Designing a minibinder against a phage tail assembly protein

Target, a phage tail assembly protein: MANDAVKTEFTFELPKGYVDEKGQTHREVTMREITGADQEAMLNPQLRNNPAKMLTALLARVITKLGTLEGRQVDAGVTANMFKSDRDFLILKLKEIDSGPEMDIDVECPDCGKKFKAMLDISDFFGK

Starting binder: SDDEFTEEFREAFQARAARIIRYKLEEGYDGEDVLVDFWFYYFFFRFAYRVVYDYFRSKGLEDAEEIRKKLASLSIDEIFDLAEEILDEINQ

The predicted pose of the binder on its target:
Amino acid sequence: MANDAVKTEFTFELPKGYVDEKGQTHREVTMREITGADQEAMLNPQLRNNPAKMLTALLARVITKLGTLEGRQVDAGVTANMFKSDRDFLILKLKEIDSGPEMDIDVECPDCGKKFKAMLDISDFFGK
Amino acid sequence: SDDEFTEEFREAFQARAARIIRYKLEEGYDGEDVLVDFWFYYFFFRFAYRVVYDYFRSKGLEDAEEIRKKLASLSIDEIFDLAEEILDEINQ
């Protein structure tokens, strides 16, 4: 662990896991931090106007390991076929990895009128 | 500084985000999808806003209030478009 002073990759367990063509489930995912090059790539109008495609492309760039799949084996075909709950889990983990400041957005629930901070506790919106 | 930018961005994003969240929920979008979409836009709008903000600062606009007013008059899409144009100029 010679470079533990600066952590550049982060490992998580996916809620459901990716099921490959052999039927094997890959639950362990490793991601690196988003870079400026990733952000520039996502400004492409064909991507930024389609959040699902944008997320597919972003995950293919930042996932370095998914179970036994490594590097370029985790391409857009793989990330496009991950479960929605796993993809949503990863976008939340990317927010946690980002060292940026906490952002609060006051939101009012249309059903009950409750006000809450959407950007801080997004998991509370999804329920359990 | 990063602190100065963070304060400017928070105000700029909060007003836009609140309006868009309310609009999408009133249109019947699923609340979970709306929130995931805003997290996604948060990552990329923050970057695009930073690009445009730094560009205006680098052009020697001396009145910080004028820079803020100019940015506040732009939509999310306009800021994305400007950021892309600025980055294309820099990369040429």

All structures and verdicts on binding here are computed, not measured.

1. Up, down or flat: how does binding respond to glutamate 32 to lysine and phenylalanine 40 to leucine, in the binder's second helix? Prediction: Up. Glu32 sat near the target's like-charged Asp88, whereas Lys32 forms a salt bridge with it, plausibly turning repulsion into attraction. Leu40 stays on the target's hydrophobic Met54, Leu55 and Ile91, trading Leu58 for Pro51. Neither replacement can be credited alone. This variant becomes the incumbent, the design to beat.

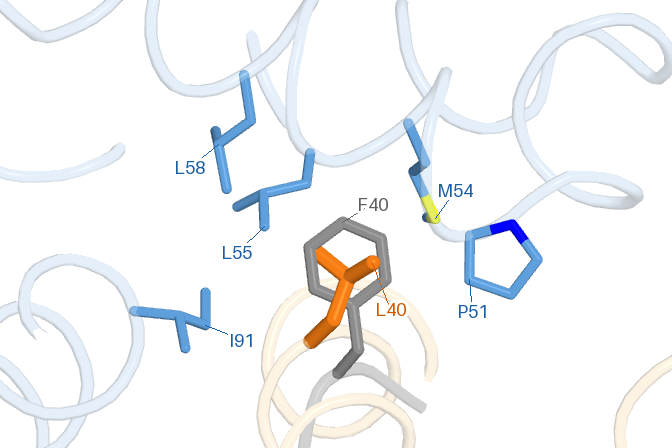
Phenylalanine 40 to leucine near the target's Met54 and Leu55, with the old side chain gray, the new orange and target residues blue. Throughout, dashed lines are the polar contacts of just the one model drawn; only those that persist from model to model count as bonds in the text.

2. Is binding better or worse with alanine 18 to glycine, arginine 22 to glutamine and phenylalanine 44 to tyrosine? Prediction: Much better. In the second helix, Tyr44 keeps its ring against the target's Met42, Met54 and Leu58 and adds a hydrogen bond to the Met54 backbone. In the first, Gln22 leaves the target's Pro110 for Val107 and bonds to the Glu108 backbone, while Gly18 makes little contact. The new hydrogen bonds may explain the gain. All three replacements carry forward.

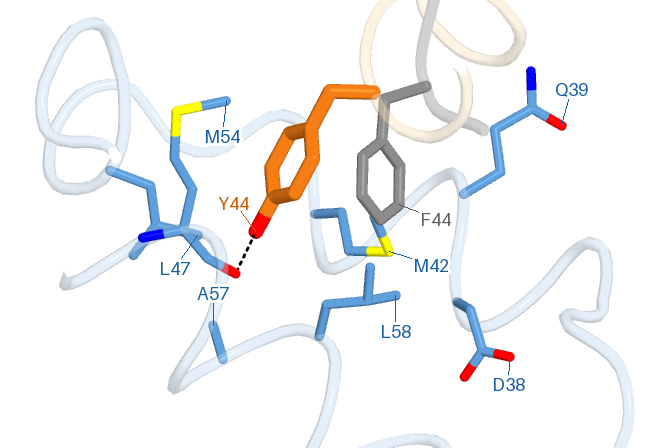
Phenylalanine 44 to tyrosine near the target's Met42, Met54 and Leu58.

3. Should phenylalanine 13 to isoleucine, leucine 35 to valine and tyrosine 41 to phenylalanine be adopted? Prediction: No; they seem to undermine binding badly. Ile13, in the first helix, moves from the target's Met103 to Ile105. The shorter Val35 loses the target's Leu92, and Phe41 no longer rests steadily on its Met54. Thinner hydrophobic packing is a likely cost.

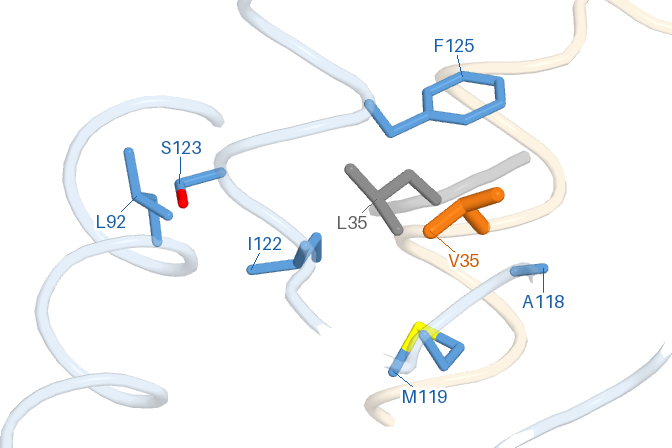
Leucine 35 to valine near the target's Leu92, Met119 and Ile122.

4. True or false: threonine 6 to valine, arginine 10 to leucine and glutamate 84 to proline would outperform the incumbent. Prediction: False; the variant falls far behind. Val6 and Leu10 keep their contacts around the target's Pro101. Pro84, however, gives up a salt bridge to the target's Arg48, and proline may also distort the binder's fourth helix.

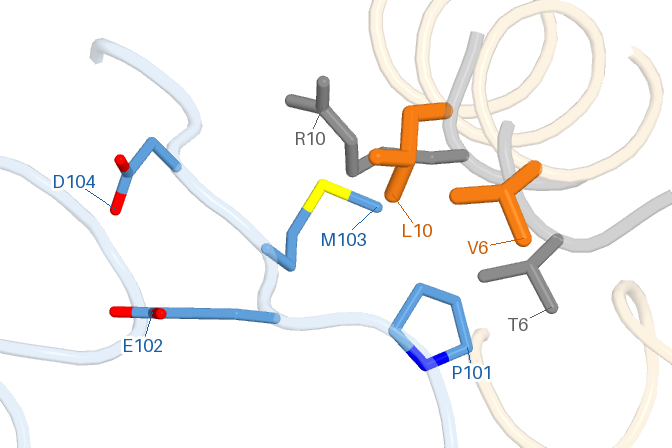
Arginine 10 to leucine and threonine 6 to valine near the target's Pro101 and Met103.

5. Which way does binding move with leucine 35 to valine, phenylalanine 43 to tryptophan and aspartate 77 to glutamate? Prediction: Sharply down. No reliable bound arrangement emerges, so the new contacts are unknown. Phe43, in the second helix, nestled among the target's Ile34, Leu58, Ile91 and Leu94, where tryptophan may be too bulky. Asp77 only grazed the target, and Val35 has already appeared in a losing variant.

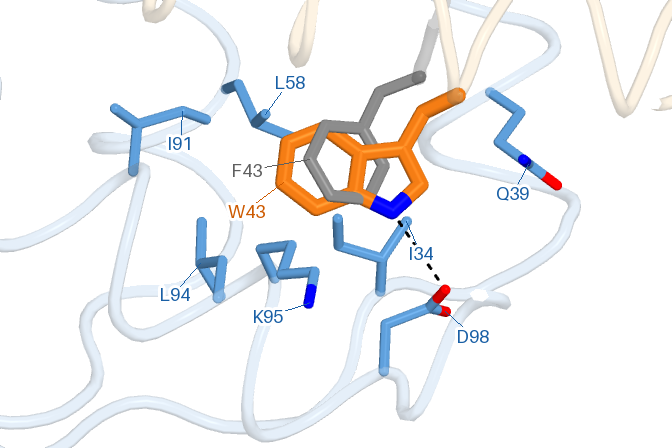
Phenylalanine 43 to tryptophan near the target's Ile34, Leu58 and Leu94.

6. Do phenylalanine 9 to leucine and phenylalanine 80 to leucine leave binding better or worse? Prediction: Much worse. Phe9 lay against the target's Pro101 and Met103, which the smaller Leu9 only brushes, perhaps loosening the first helix's hold. Leu80, in the fourth helix, still meets the target's Arg48, though without a flat ring to lay against it.

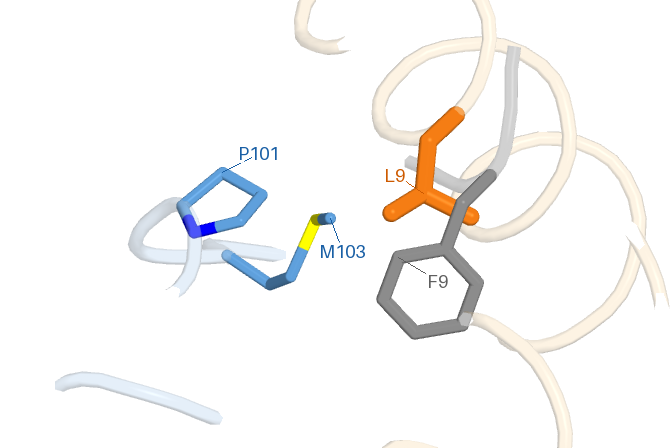
Phenylalanine 9 to leucine near the target's Pro101 and Met103.

7. Are glutamine 22 to arginine, leucine 40 to phenylalanine and tyrosine 44 to phenylalanine worth keeping? Prediction: No; binding seems to suffer greatly. These reversions remove the groups that bonded to the target's backbone at Glu108 and Met54, and no dependable complex is found. That fits a role for those bonds without separating them from position 40.

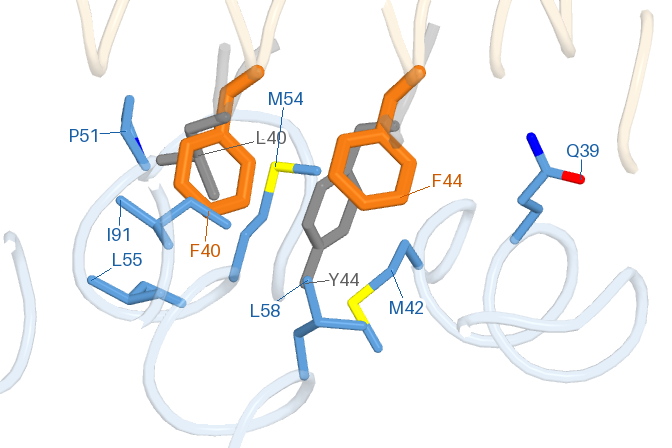
Tyrosine 44 to phenylalanine and leucine 40 to phenylalanine near the target's Met54 and Leu58.

8. True or false: leucine 40 to glutamate with arginine 50 to histidine would beat the incumbent. Prediction: False, by a wide margin. The binder finds no convincing placement. Leu40 covered the target's Pro51, Met54 and Leu55, a greasy surface where burying a charge is probably costly. Arg50, further along the second helix, had hardly any contact to lose.

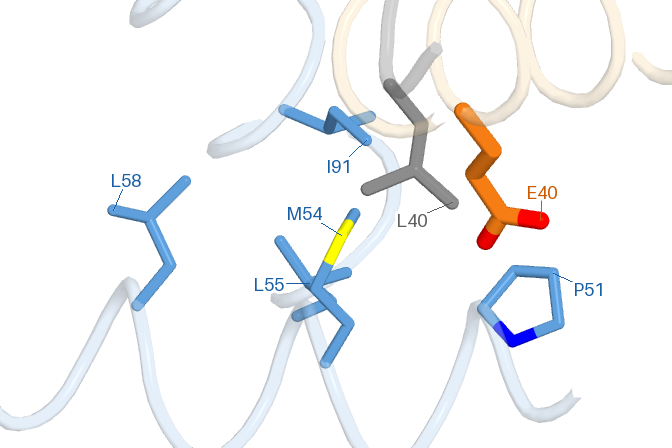
Leucine 40 to glutamate near the target's Pro51, Met54 and Leu55.

9. Does binding rise, fall or hold with phenylalanine 47 to tyrosine, glutamate 84 to alanine and leucine 87 to valine? Prediction: It falls steeply. Tyr47, in the second helix, loses the target's Ile34 and Met42 and a backbone hydrogen bond to Gln39. Ala84 cannot pair with the target's Arg48, and Val87 slips from its Leu43 to Glu40. Any of these losses could matter.

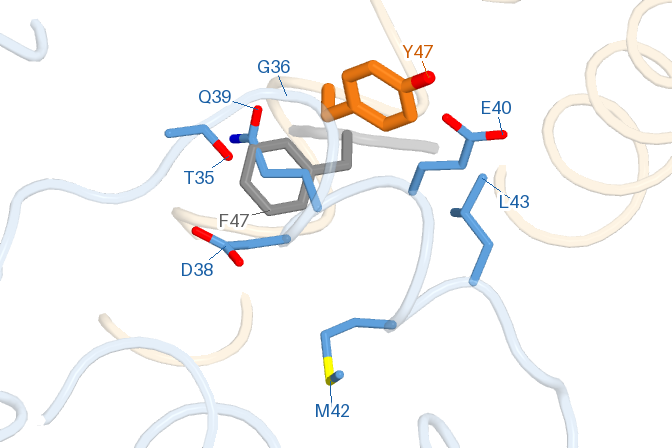
Phenylalanine 47 to tyrosine near the target's Gln39, Met42 and Leu43.

10. Is binding better or worse with isoleucine 21 to valine and glutamate 85 to lysine? Prediction: Better. Position 21, in the first helix, only skims the target's Ile105 before and after, and position 85, in the fourth, has no lasting contact either way. The contacts do not explain the gain. This variant becomes the incumbent.

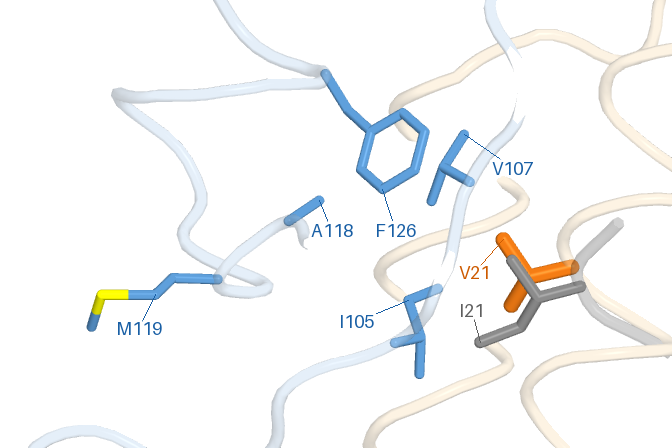
Isoleucine 21 to valine near the target's Ile105 and Val107.

11. Should phenylalanine 13 to leucine and phenylalanine 80 to leucine go forward? Prediction: No; they seem to weaken binding greatly. The leucines keep their respective target partners, Met103 and Arg48, but the binder's Thr6 and Phe9 lose the target's Pro101. The ring at 13 may help seat the first helix.

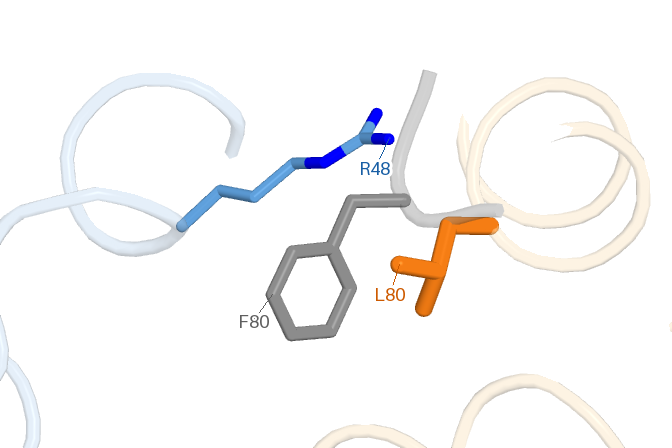
Phenylalanine 80 to leucine beside the target's Arg48.

12. True or false: alanine 17 to leucine with phenylalanine 80 to leucine would surpass the incumbent. Prediction: False; it trails far behind. Ala17 had no steady contact, and Leu17 scarcely reaches the target's Met103, which the binder's Phe9 and Arg10 now lose. Added bulk may displace the first helix, though Leu80, still on the target's Arg48, could also be responsible.

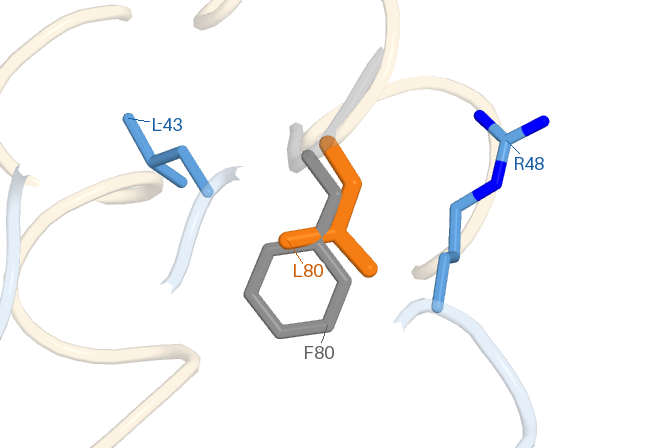
Phenylalanine 80 to leucine near the target's Leu43 and Arg48.

13. Up, down or flat for binding: phenylalanine 43 to leucine with asparagine 91 to glutamine? Prediction: Far down. Leu43 keeps the target's Ile34 and picks up Gln39 but loses Leu58, Ile91, Leu94, Lys95 and Asp98, suggesting an underfilled pocket. Gln91, in the binder's fourth helix, gains a hydrogen bond to the target's Glu40 without rescuing the variant.

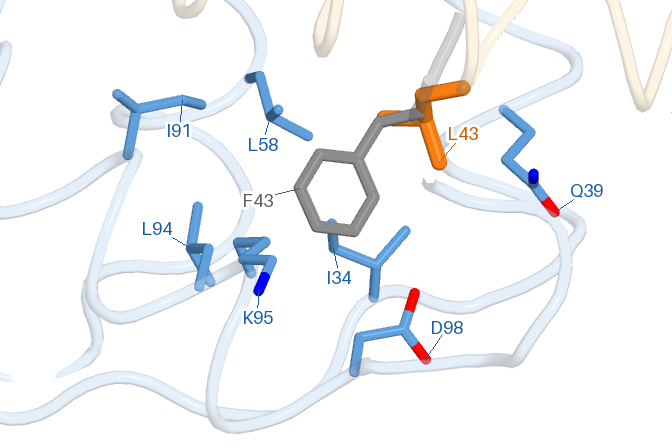
Phenylalanine 43 to leucine near the target's Ile34, Gln39 and Leu94.

14. Do valine 36 to aspartate and phenylalanine 43 to leucine help or hurt binding? Prediction: They hurt considerably. Val36, in the second helix, lay against the target's Asp88 and Ile91. Asp36 gains a salt bridge to the target's Lys95 but puts a negative charge beside Asp88, which probably repels it. Leu43 makes only glancing contacts.

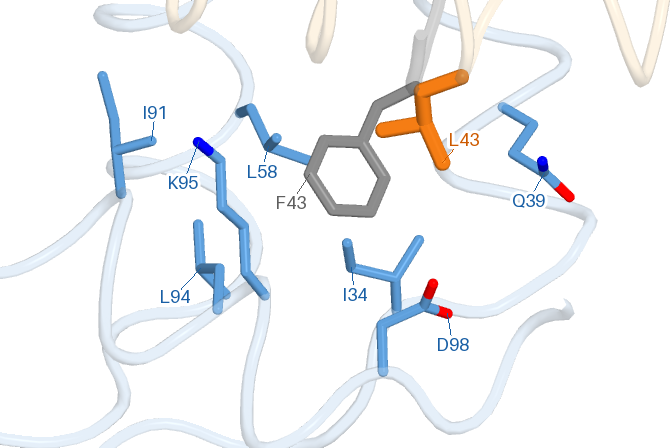
Phenylalanine 43 to leucine near the target's Ile34, Leu58 and Ile91.

15. Do tyrosine 42 to histidine and tyrosine 44 to histidine merit a place in the design? Prediction: No; binding seems much weaker. His42 retains the target's Met103 but loses Lys95, Pro101 and a hydrogen bond to Asp98. His44 leaves the target's Leu58 and bonds to the backbone of Met42 instead of Met54. Histidine may be too short and polar to stand in for these second-helix tyrosines.

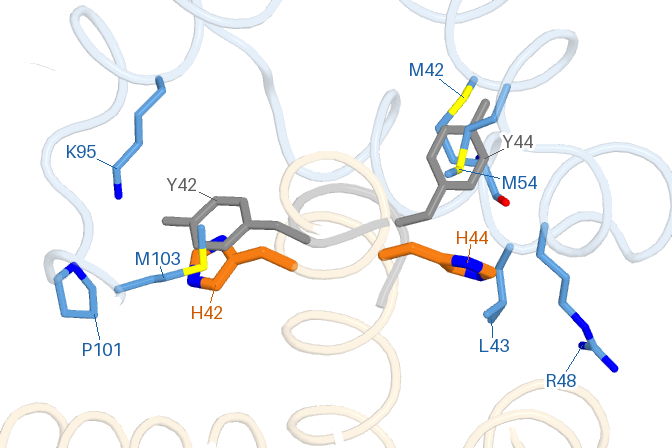
Tyrosine 44 to histidine and tyrosine 42 to histidine near the target's Met42, Met54 and Met103.

16. True or false: alanine 17 to leucine, phenylalanine 43 to leucine and phenylalanine 80 to leucine together would overtake the incumbent. Prediction: False; they underperform badly. Leu17 finds no steady partner, Leu80 stays on the target's Arg48, and Leu43 again abandons most of its pocket, plausibly the main cost.

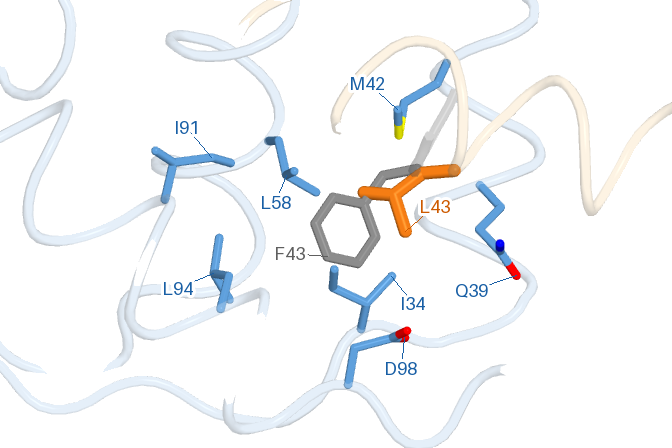
Phenylalanine 43 to leucine near the target's Ile34, Gln39 and Leu58.

17. Where does binding go with phenylalanine 43 to leucine, leucine 61 to isoleucine and asparagine 91 to glutamine? Prediction: Steeply down. Position 61, in a binder loop, makes no steady contact before or after. Leu43 and Gln91 behave much as in variant 13, again pointing to the lost ring.

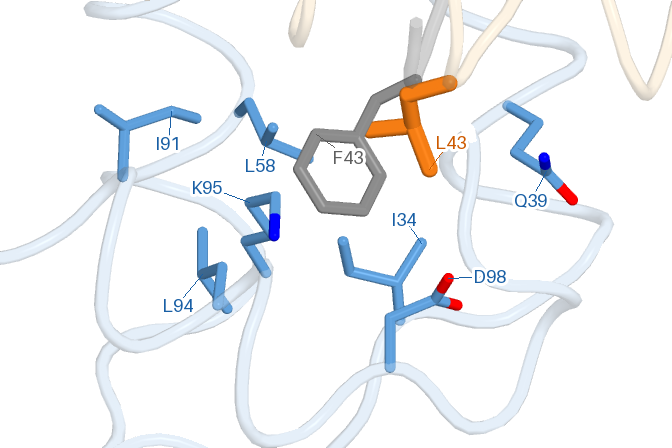
Phenylalanine 43 to leucine near the target's Ile34, Ile91 and Leu94.

18. Is binding better or worse with phenylalanine 13 to leucine, phenylalanine 38 to valine and phenylalanine 43 to leucine? Prediction: Much worse. Leu13 stays on the target's Met103, but Val38, in the second helix, trades the target's Met103 and Ile105 for Leu120, and Leu43 retains only Ile34. The binder shifts position, perhaps for want of the rings' support.

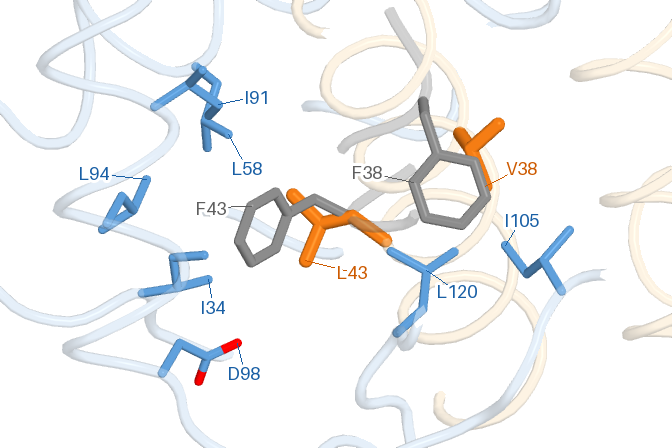
Phenylalanine 43 to leucine and phenylalanine 38 to valine near the target's Ile34, Ile105 and Leu120.

The best design is variant 10, which includes the replacements from variants 1 and 2 and is predicted to bind far better than the start: SDDEFTEEFREAFQARAGRIVQYKLEEGYDGKDVLVDFWLYYFYFRFAYRVVYDYFRSKGLEDAEEIRKKLASLSIDEIFDLAEKILDEINQ

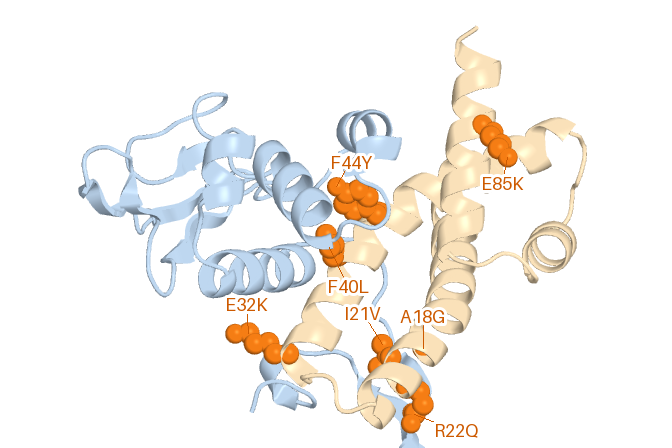
The final complex, with the target pale blue, the binder pale orange and side chains that differ from the start as orange spheres.

The predictions favor an aromatic-rich second helix on the binder, although no replacement was tested alone. Phe43 fills the target's pocket around Ile34, Leu58, Ile91 and Leu94, with Phe47 nearby on Met42 and Leu40 covering Pro51, Met54 and Leu55. Tyr42 and Tyr44 combine packing with hydrogen bonds to the target's Asp98 and Met54 backbone, respectively.

On one flank, the binder's Phe9, Phe13 and Phe38 gather around the target's Met103, and Gln22 bonds to its Glu108 backbone. On the other, the binder's Phe80 and acidic Asp81 and Glu84 hold the target's Arg48. Lysine at binder position 32 came with a predicted gain, though its salt bridge is not evident in the final model.

The predictions argue against shrinking the interface's aromatic rings or Leu35, enlarging Phe43 or Ala17, placing acids at binder positions 36 or 40, and giving up the salt bridge from Glu84.